A glutamate on a helix of the target, a DUF1870 family protein, puts a negative charge right against the first binding loop of a nanobody. Around it lie the alanine, leucines and isoleucines of a helical surface, with an acidic loop off to one side.

Target sequence: MTNLELQAYRRFLMLKVSEASEYIGKTDASTWHNWEKGTVPVPQYVVTAMQELKKLRTDKVNIIINSINDRVGSSTIRYFLTYEEFKKVNPELDIIQWRLHQSIATELYFRGLEKLC

Starting nanobody (VHH) sequence: QVQLQESGGGLVQAGGSLRLSCTTSGFVFSLYNMSWFRQAPGEEREFVGAIGWSGRSTYYADSVKGRFTISRDNAKNTFYLQMNSLKTEDTAVYYCAAGNPLFRRYYNEENYSYWGQGTQVTVSS

Every structure and binding outcome here comes from computation, not measurement. Residues are numbered sequentially along each chain, not by an antibody scheme.

At the start, the binder's CDR1 surrounds that glutamate, Glu52. CDR2 lies by the target's Glu92, Asp94 and Gln97, while CDR3 covers its Leu56, Lys60, Ile63 and Leu100. Each round edits the running best, which is initially this design.

## Round 1: S54N

S54N would impair recognition of the target. True?

Not true; predicted recognition stays about steady. In CDR2, the binder's Ser54 only grazes target Asp94, and the longer Asn54 merely brushes both Asp94 and Glu92. Elsewhere, two hydrogen bonds appear and three packing contacts go, with no clear net effect. The edit is not kept.

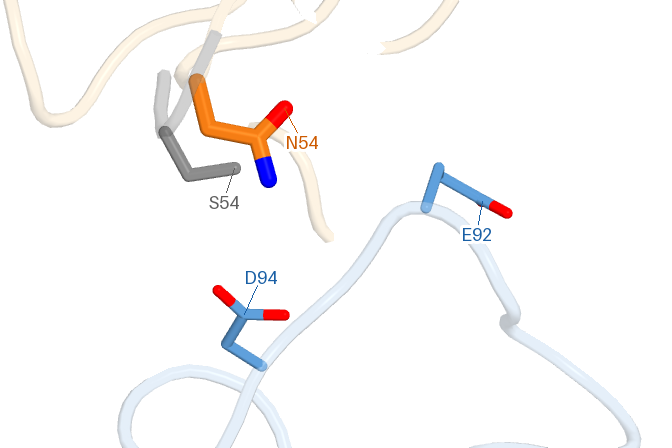
S54N is shown beside target Glu92 and Asp94, with the old side chain gray, the new one orange and target residues blue. Here and below, any dashes link polar atoms that lie close in one sampled model; the discussion ignores those that don't recur across predictions.

## Round 2: V28T, G52T, S54N, F103L

True or false: V28T, G52T, S54N and F103L together would cost the binder some of its binding.

False; it is predicted to gain binding. In CDR1, Thr28 rests on target Ala49, whereas valine rested on Glu52. In CDR2, Thr52 reaches target Glu92 where glycine had no lasting contact, and Asn54 still only skims the acidic loop. In CDR3, Leu103 takes over phenylalanine's packing against target Lys60 and Ile63. The binder's Tyr114 also gains a hydrogen bond to target Glu52. No single edit can take the credit, and all four enter the running best.

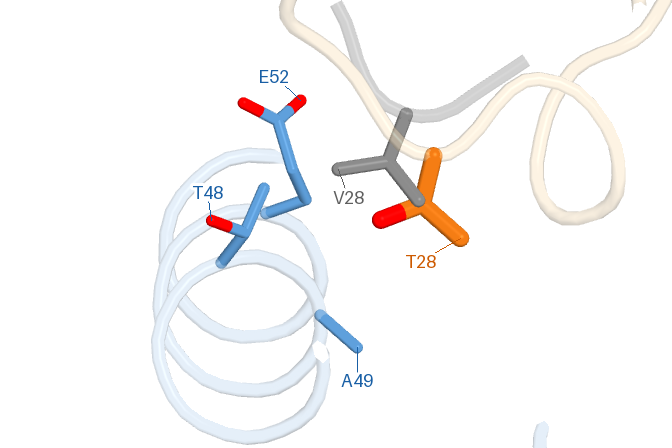
V28T is shown with target Thr48, Ala49 and Glu52.

## Round 3: L102F

Which word fits the L102F variant's binding: stronger or weaker?

Weaker, by prediction. The binder's Leu102, in CDR3, sits against target Lys60, Gln97 and Leu100, and its backbone hydrogen-bonds to Lys60. Phenylalanine keeps the packing and adds target Leu93, but loses the bond. The larger ring may nudge the backbone out of place, and Leu102 stays.

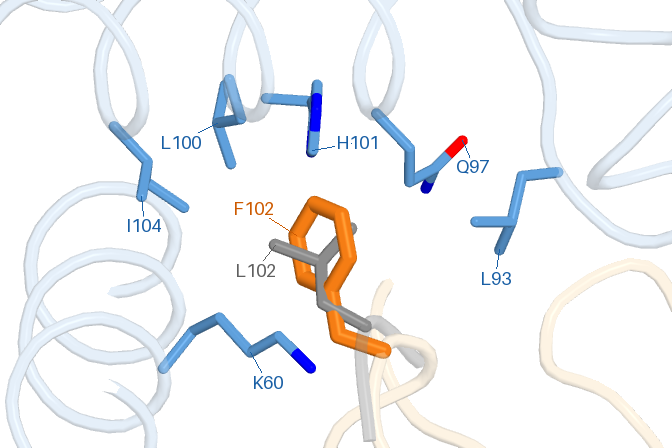
L102F is shown among target Lys60, Leu93, Gln97 and Leu100.

## Round 4: T28Y, N100G, P101V, E110F

Up, down or flat: where do T28Y, N100G, P101V and E110F send binding?

Far down in the prediction, with no reliable placement on the target. In the running best, Thr28 touches target Ala49, Asn100 and Pro101 rest on target Leu56, and Glu110 grazes target Ile63. Asn100 also hydrogen-bonds to that leucine's backbone. Adding glycine and removing proline could loosen CDR3, but the effects cannot be separated. All four edits are dropped.

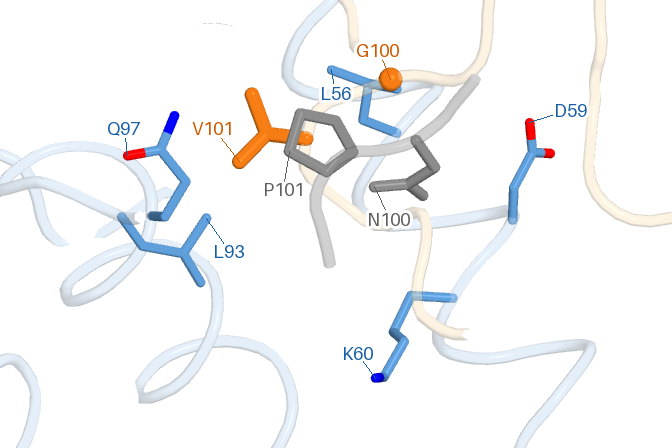
P101V and N100G are laid onto the earlier design's pose, near target Leu56, Lys60 and Gln97.

## Round 5: T28Q

T28Q would impair recognition of the target. Is that true?

True; computed recognition is severely impaired. The binder's Thr28 packs against target Ala49, while glutamine lies against target Glu52 instead. A long, flexible side chain may fit this helix less well than a short one, though that shift hardly explains so large a loss. Thr28 stays.

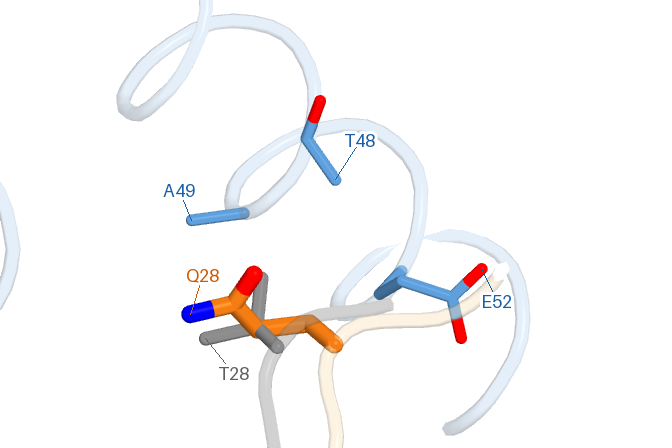
T28Q is shown beside target Thr48, Ala49 and Glu52.

## Round 6: W53S

True or false: W53S would cost the binder some of its hold on the target.

False; modelled binding improves, and the edit joins the running best. The binder's Trp53 lies against target Asp94 and Gln97 and hydrogen-bonds to the backbone of Glu92, whereas serine makes no lasting contact.

The gains come elsewhere: binder Asn54 now hydrogen-bonds to target Asp94, and binder Thr28 bonds to target Glu52 through both side chain and backbone. The binder's Tyr32 and Tyr114 give up their bonds to that glutamate. Removing the bulky ring plausibly lets small polar groups settle against the target's acids.

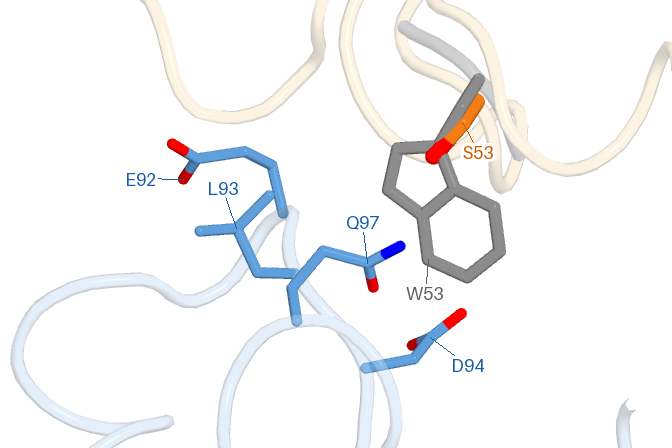
W53S is shown with target Glu92, Leu93, Asp94 and Gln97.

## Round 7: F27H

Pick the word for binding after F27H: stronger or weaker?

Weaker, as computed. The binder's Phe27, in CDR1, scarcely meets target Thr48 and Glu52, while histidine packs against target Tyr45. Next door, binder Thr28 loses both hydrogen bonds to Glu52, although binder Tyr32 regains one. The new contacts seem a poor exchange for that pair, and Phe27 stays.

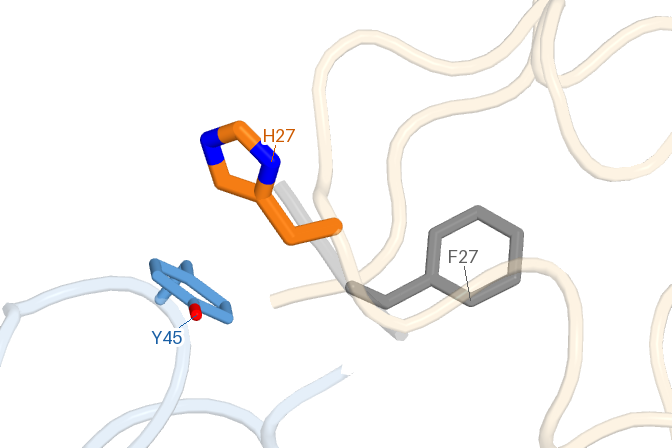
F27H is shown near target Tyr45, with the old binder laid onto the new pose.

## Round 8: F27R, Y32R, N100M, P101L

Does binding go up, go down or stay flat with F27R, Y32R, N100M and P101L?

Predicted binding goes sharply down, and the variant's position on the target is uncertain. The binder's Phe27 has little contact to lose, but its Tyr32, Asn100 and Pro101 all press on target Leu56, and methionine cannot reproduce the asparagine's hydrogen bond. Disrupting this cluster is a likely cause, though no edit is isolated. None is kept.

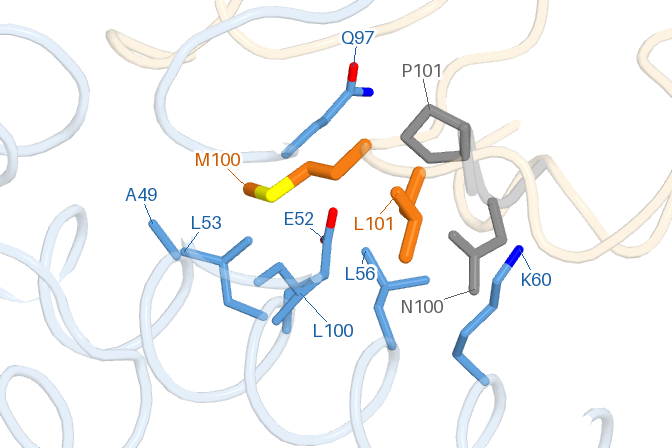
P101L and N100M are shown with target Leu53, Leu56, Lys60 and Gln97.

## Round 9: N100T, Y106R, S113Y, Y114L

Together, N100T, Y106R, S113Y and Y114L would impair recognition. True?

True; recognition is expected to suffer badly, and no dependable complex emerges. In the running best, Tyr106 only brushes target Glu92, Ser113 target Lys55 and Asp59, and Tyr114 target Glu52. Of these CDR3 residues, only Asn100 holds firmly, at target Leu56. The shorter threonine may miss the backbone there, but the other edits could also matter. All are discarded.

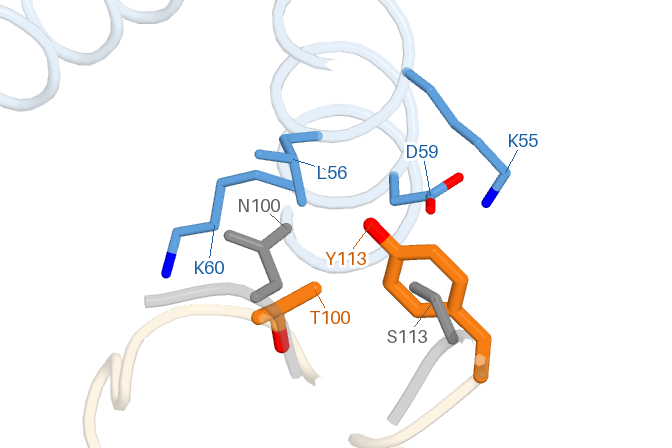
N100T and S113Y are laid onto the earlier design's pose, by target Lys55, Leu56, Asp59 and Lys60.

## Round 10: L31W

True or false: L31W would cost the binder some binding.

True; binding is lost in the model. The binder's Leu31, in CDR1, fits against the nonpolar target residues Ala49 and Leu53. Tryptophan keeps Leu53 but trades Ala49 for Glu52, and binder Asn54 loses both hydrogen bonds to the acidic loop. The large ring may shift how the whole nanobody sits. Leu31 stays.

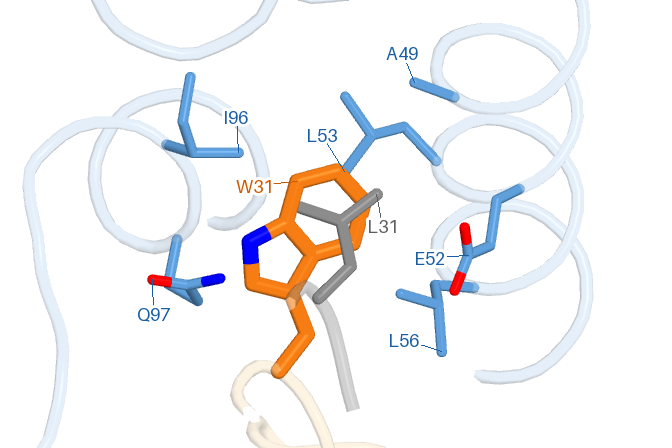
L31W is shown among target Ala49, Glu52, Leu53 and Leu56.

## Round 11: T28V

T28V would impair recognition of the target. Does that hold?

It does; predicted recognition is much poorer. The binder's Thr28 touches target Ala49 and makes two hydrogen bonds to target Glu52. Valine, the starting residue, packs against target Thr48, Ala49 and Glu52 but makes neither bond. The two side chains have nearly the same shape, with a methyl in place of a hydroxyl, so the hydroxyl's bond to the carboxylate is probably what matters. Thr28 stays.

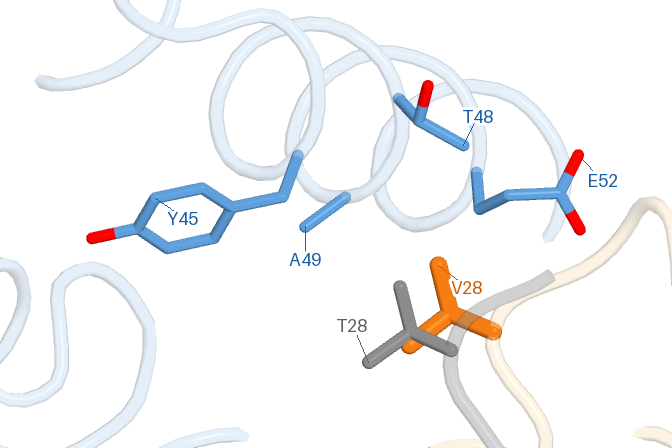
T28V is shown with target Tyr45, Thr48, Ala49 and Glu52.

## Round 12: T28I, N54L, Y106F, Y114I

Answer with up, down or flat: how do T28I, N54L, Y106F and Y114I affect binding?

Steeply down, by computation, with no trustworthy bound arrangement. Each edit removes a polar group. The binder's Tyr106 and Tyr114 hardly reach the target, but its Thr28 bonds to target Glu52, and its Asn54 to target Asp94 and the backbone of Glu92. Hydrocarbon side chains cannot donate those hydrogen bonds, which may account for the fall. The running best is unchanged.

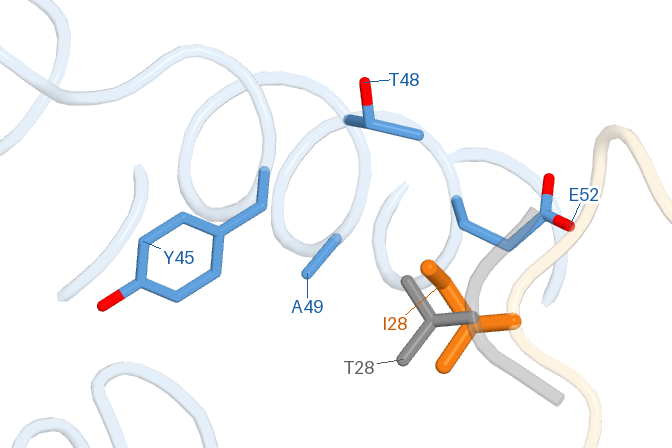
T28I is shown beside target Tyr45, Thr48, Ala49 and Glu52.

## Round 13: N54D

Is the N54D variant's binding stronger or weaker?

Much weaker, the prediction says. The amide of binder Asn54 can donate hydrogen bonds to target Asp94 and the backbone of Glu92. Aspartate loses both and only grazes Glu92. It is similar in size but has no side-chain donor, and its negative charge is probably repelled by the acidic loop. Asn54 stays.

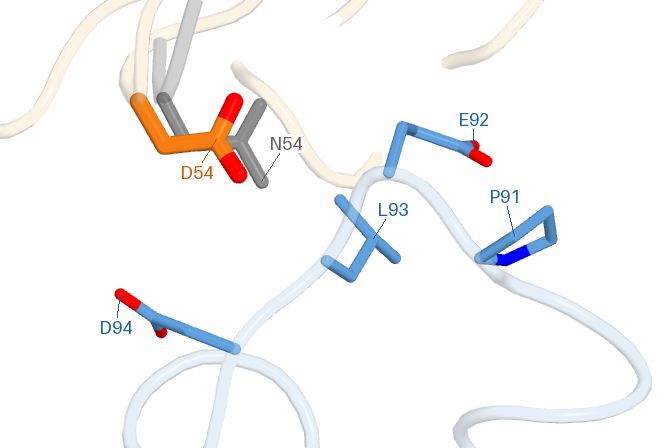
N54D is shown with target Pro91, Glu92, Leu93 and Asp94.

## Round 14: Y32N

True or false: Y32N would take away some binding.

True; computed binding declines. The binder's Tyr32, in CDR1, lies across target Glu52 and Leu56. Asparagine hydrogen-bonds to Glu52 but no longer covers Leu56, and binder Thr28 loses its two bonds to the glutamate. A polar contact apparently cannot replace the ring's packing, and Tyr32 stays.

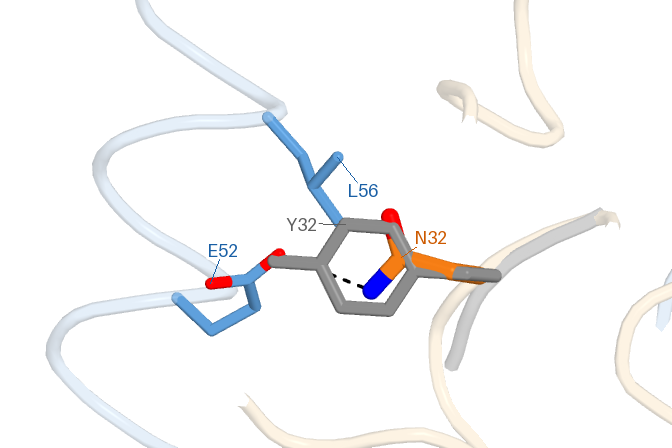
Y32N is shown beside target Glu52 and Leu56.

## Round 15: L31F, L102Y, L103Y, S113E

L31F, L102Y, L103Y and S113E would jointly impair recognition. True?

Not true; modelled recognition is about the same. The binder's Phe31 keeps leucine's contacts with target Ala49 and Leu53. Its Tyr102 loses the bond to target Lys60 and the contact with Leu100, but reaches Leu93 and bonds to the backbone of Gln97. Binder Tyr103 holds target Ile63 while releasing Lys60.

Where binder Ser113 had only slight contact, Glu113 forms a salt bridge with target Lys55 but approaches the like-charged Asp59. Gains and losses may cancel, and the edits are not carried forward.

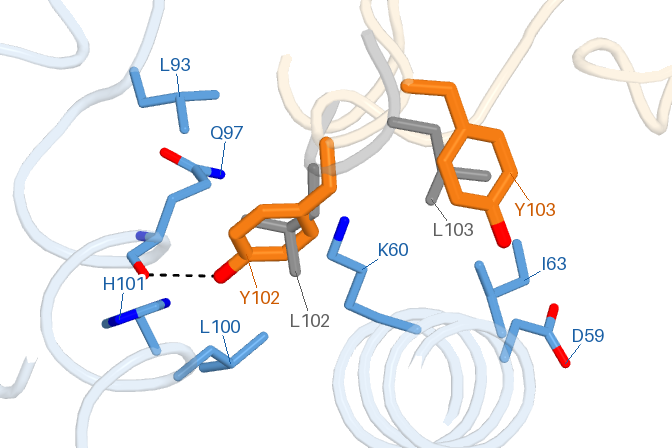
L102Y and L103Y are shown among target Lys60, Ile63, Leu93 and Gln97.

## Round 16: R105D

Up, down or flat: what does R105D do to binding?

Predicted binding goes up, and the edit joins the running best. Neither arginine nor aspartate at this CDR3 position keeps in touch with the target, although binder Tyr32 regains its hydrogen bond to target Glu52. Direct contacts do not explain the gain; an effect on loop shape or overall charge is possible.

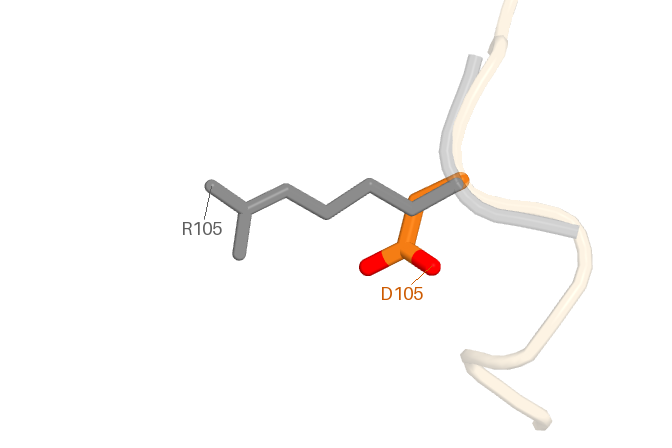
R105D is shown with no target residue close enough to be drawn.

## Round 17: Y32A

Y32A would impair recognition of the target. Is that so?

Yes; recognition is predicted to be greatly impaired, and the binder cannot be placed with confidence. Its Tyr32 hydrogen-bonds to target Glu52 and packs against both Glu52 and Leu56. Alanine's methyl offers no hydrogen bond and little reach, so it probably leaves a gap over the helix. Tyr32 stays.

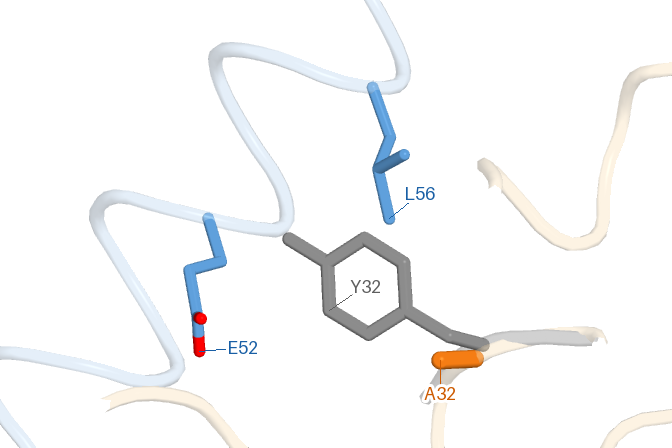
Y32A is laid onto the earlier design's pose, by target Glu52 and Leu56.

## Round 18: T28V, L31F, D105R, N108L

True or false: T28V, L31F, D105R and N108L would cost the binder some binding.

True; the computed loss is large. The binder's Val28 packs against target Thr48, Ala49 and Glu52 without threonine's hydrogen bonds. Its Phe31 keeps target Ala49 and Leu53 and adds Glu52, while binder positions 105 and 108 have no steady contact before or after. T28V was harmful alone and D105R undoes a gain, so both are suspects, though neither is isolated here. The edits are dropped.

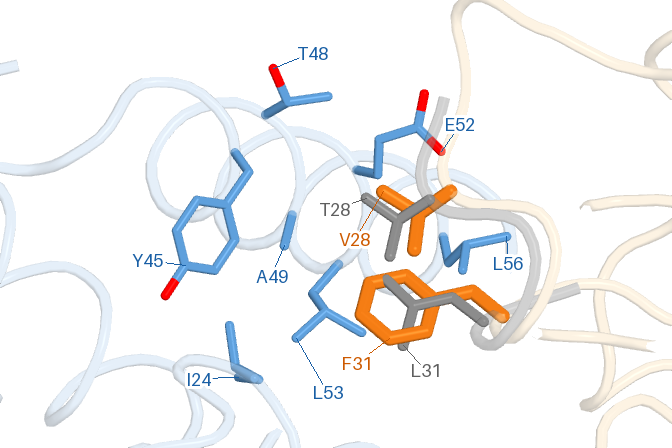
L31F and T28V are shown with target Thr48, Ala49, Glu52 and Leu53.

## What this target wants

The best design overall comes from round 16 and carries V28T, G52T, W53S, S54N, F103L and R105D. It is predicted to bind far better than the start, with a confidently modelled interface.

Final sequence: QVQLQESGGGLVQAGGSLRLSCTTSGFTFSLYNMSWFRQAPGEEREFVGAITSNGRSTYYADSVKGRFTISRDNAKNTFYLQMNSLKTEDTAVYYCAAGNPLLRDYYNEENYSYWGQGTQVTVSS

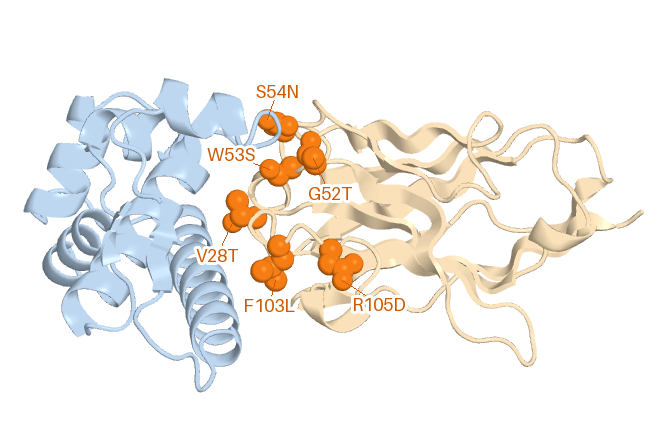
The whole final complex is shown with the target pale blue, the binder pale orange and side chains that differ from the start as orange spheres.

The predictions favor hydrogen-bond donors facing the target's acids. In CDR1, that means a small hydroxyl-bearing residue, Thr28, and an aromatic one, Tyr32, both bonded to target Glu52. In CDR2, the neutral amide of Asn54 bonds to target Asp94 and the backbone of Glu92, with a small neighbor at binder position 53. Binder Thr52 packs against the same loop, and binder Arg56 forms a salt bridge with Asp94.

Along the helices, the predictions favor moderately sized side chains: binder Leu31 on target Ala49 and Leu53, binder Leu102 on target Lys60, Gln97 and Leu100, and binder Leu103 on target Ile63. The binder's Asn100 and Pro101 appear worth preserving over target Leu56, though they are only ever changed alongside other residues. Aspartate is preferred to arginine at binder position 105.

On the binder, the predictions argue against a nonpolar or long side chain at 28, a small one at 32, a negative charge at 54, histidine at 27 and tryptophan at 31 or 53. Larger rings at 102 bring no net benefit. Across this site, extra packing seldom makes up for lost hydrogen bonds.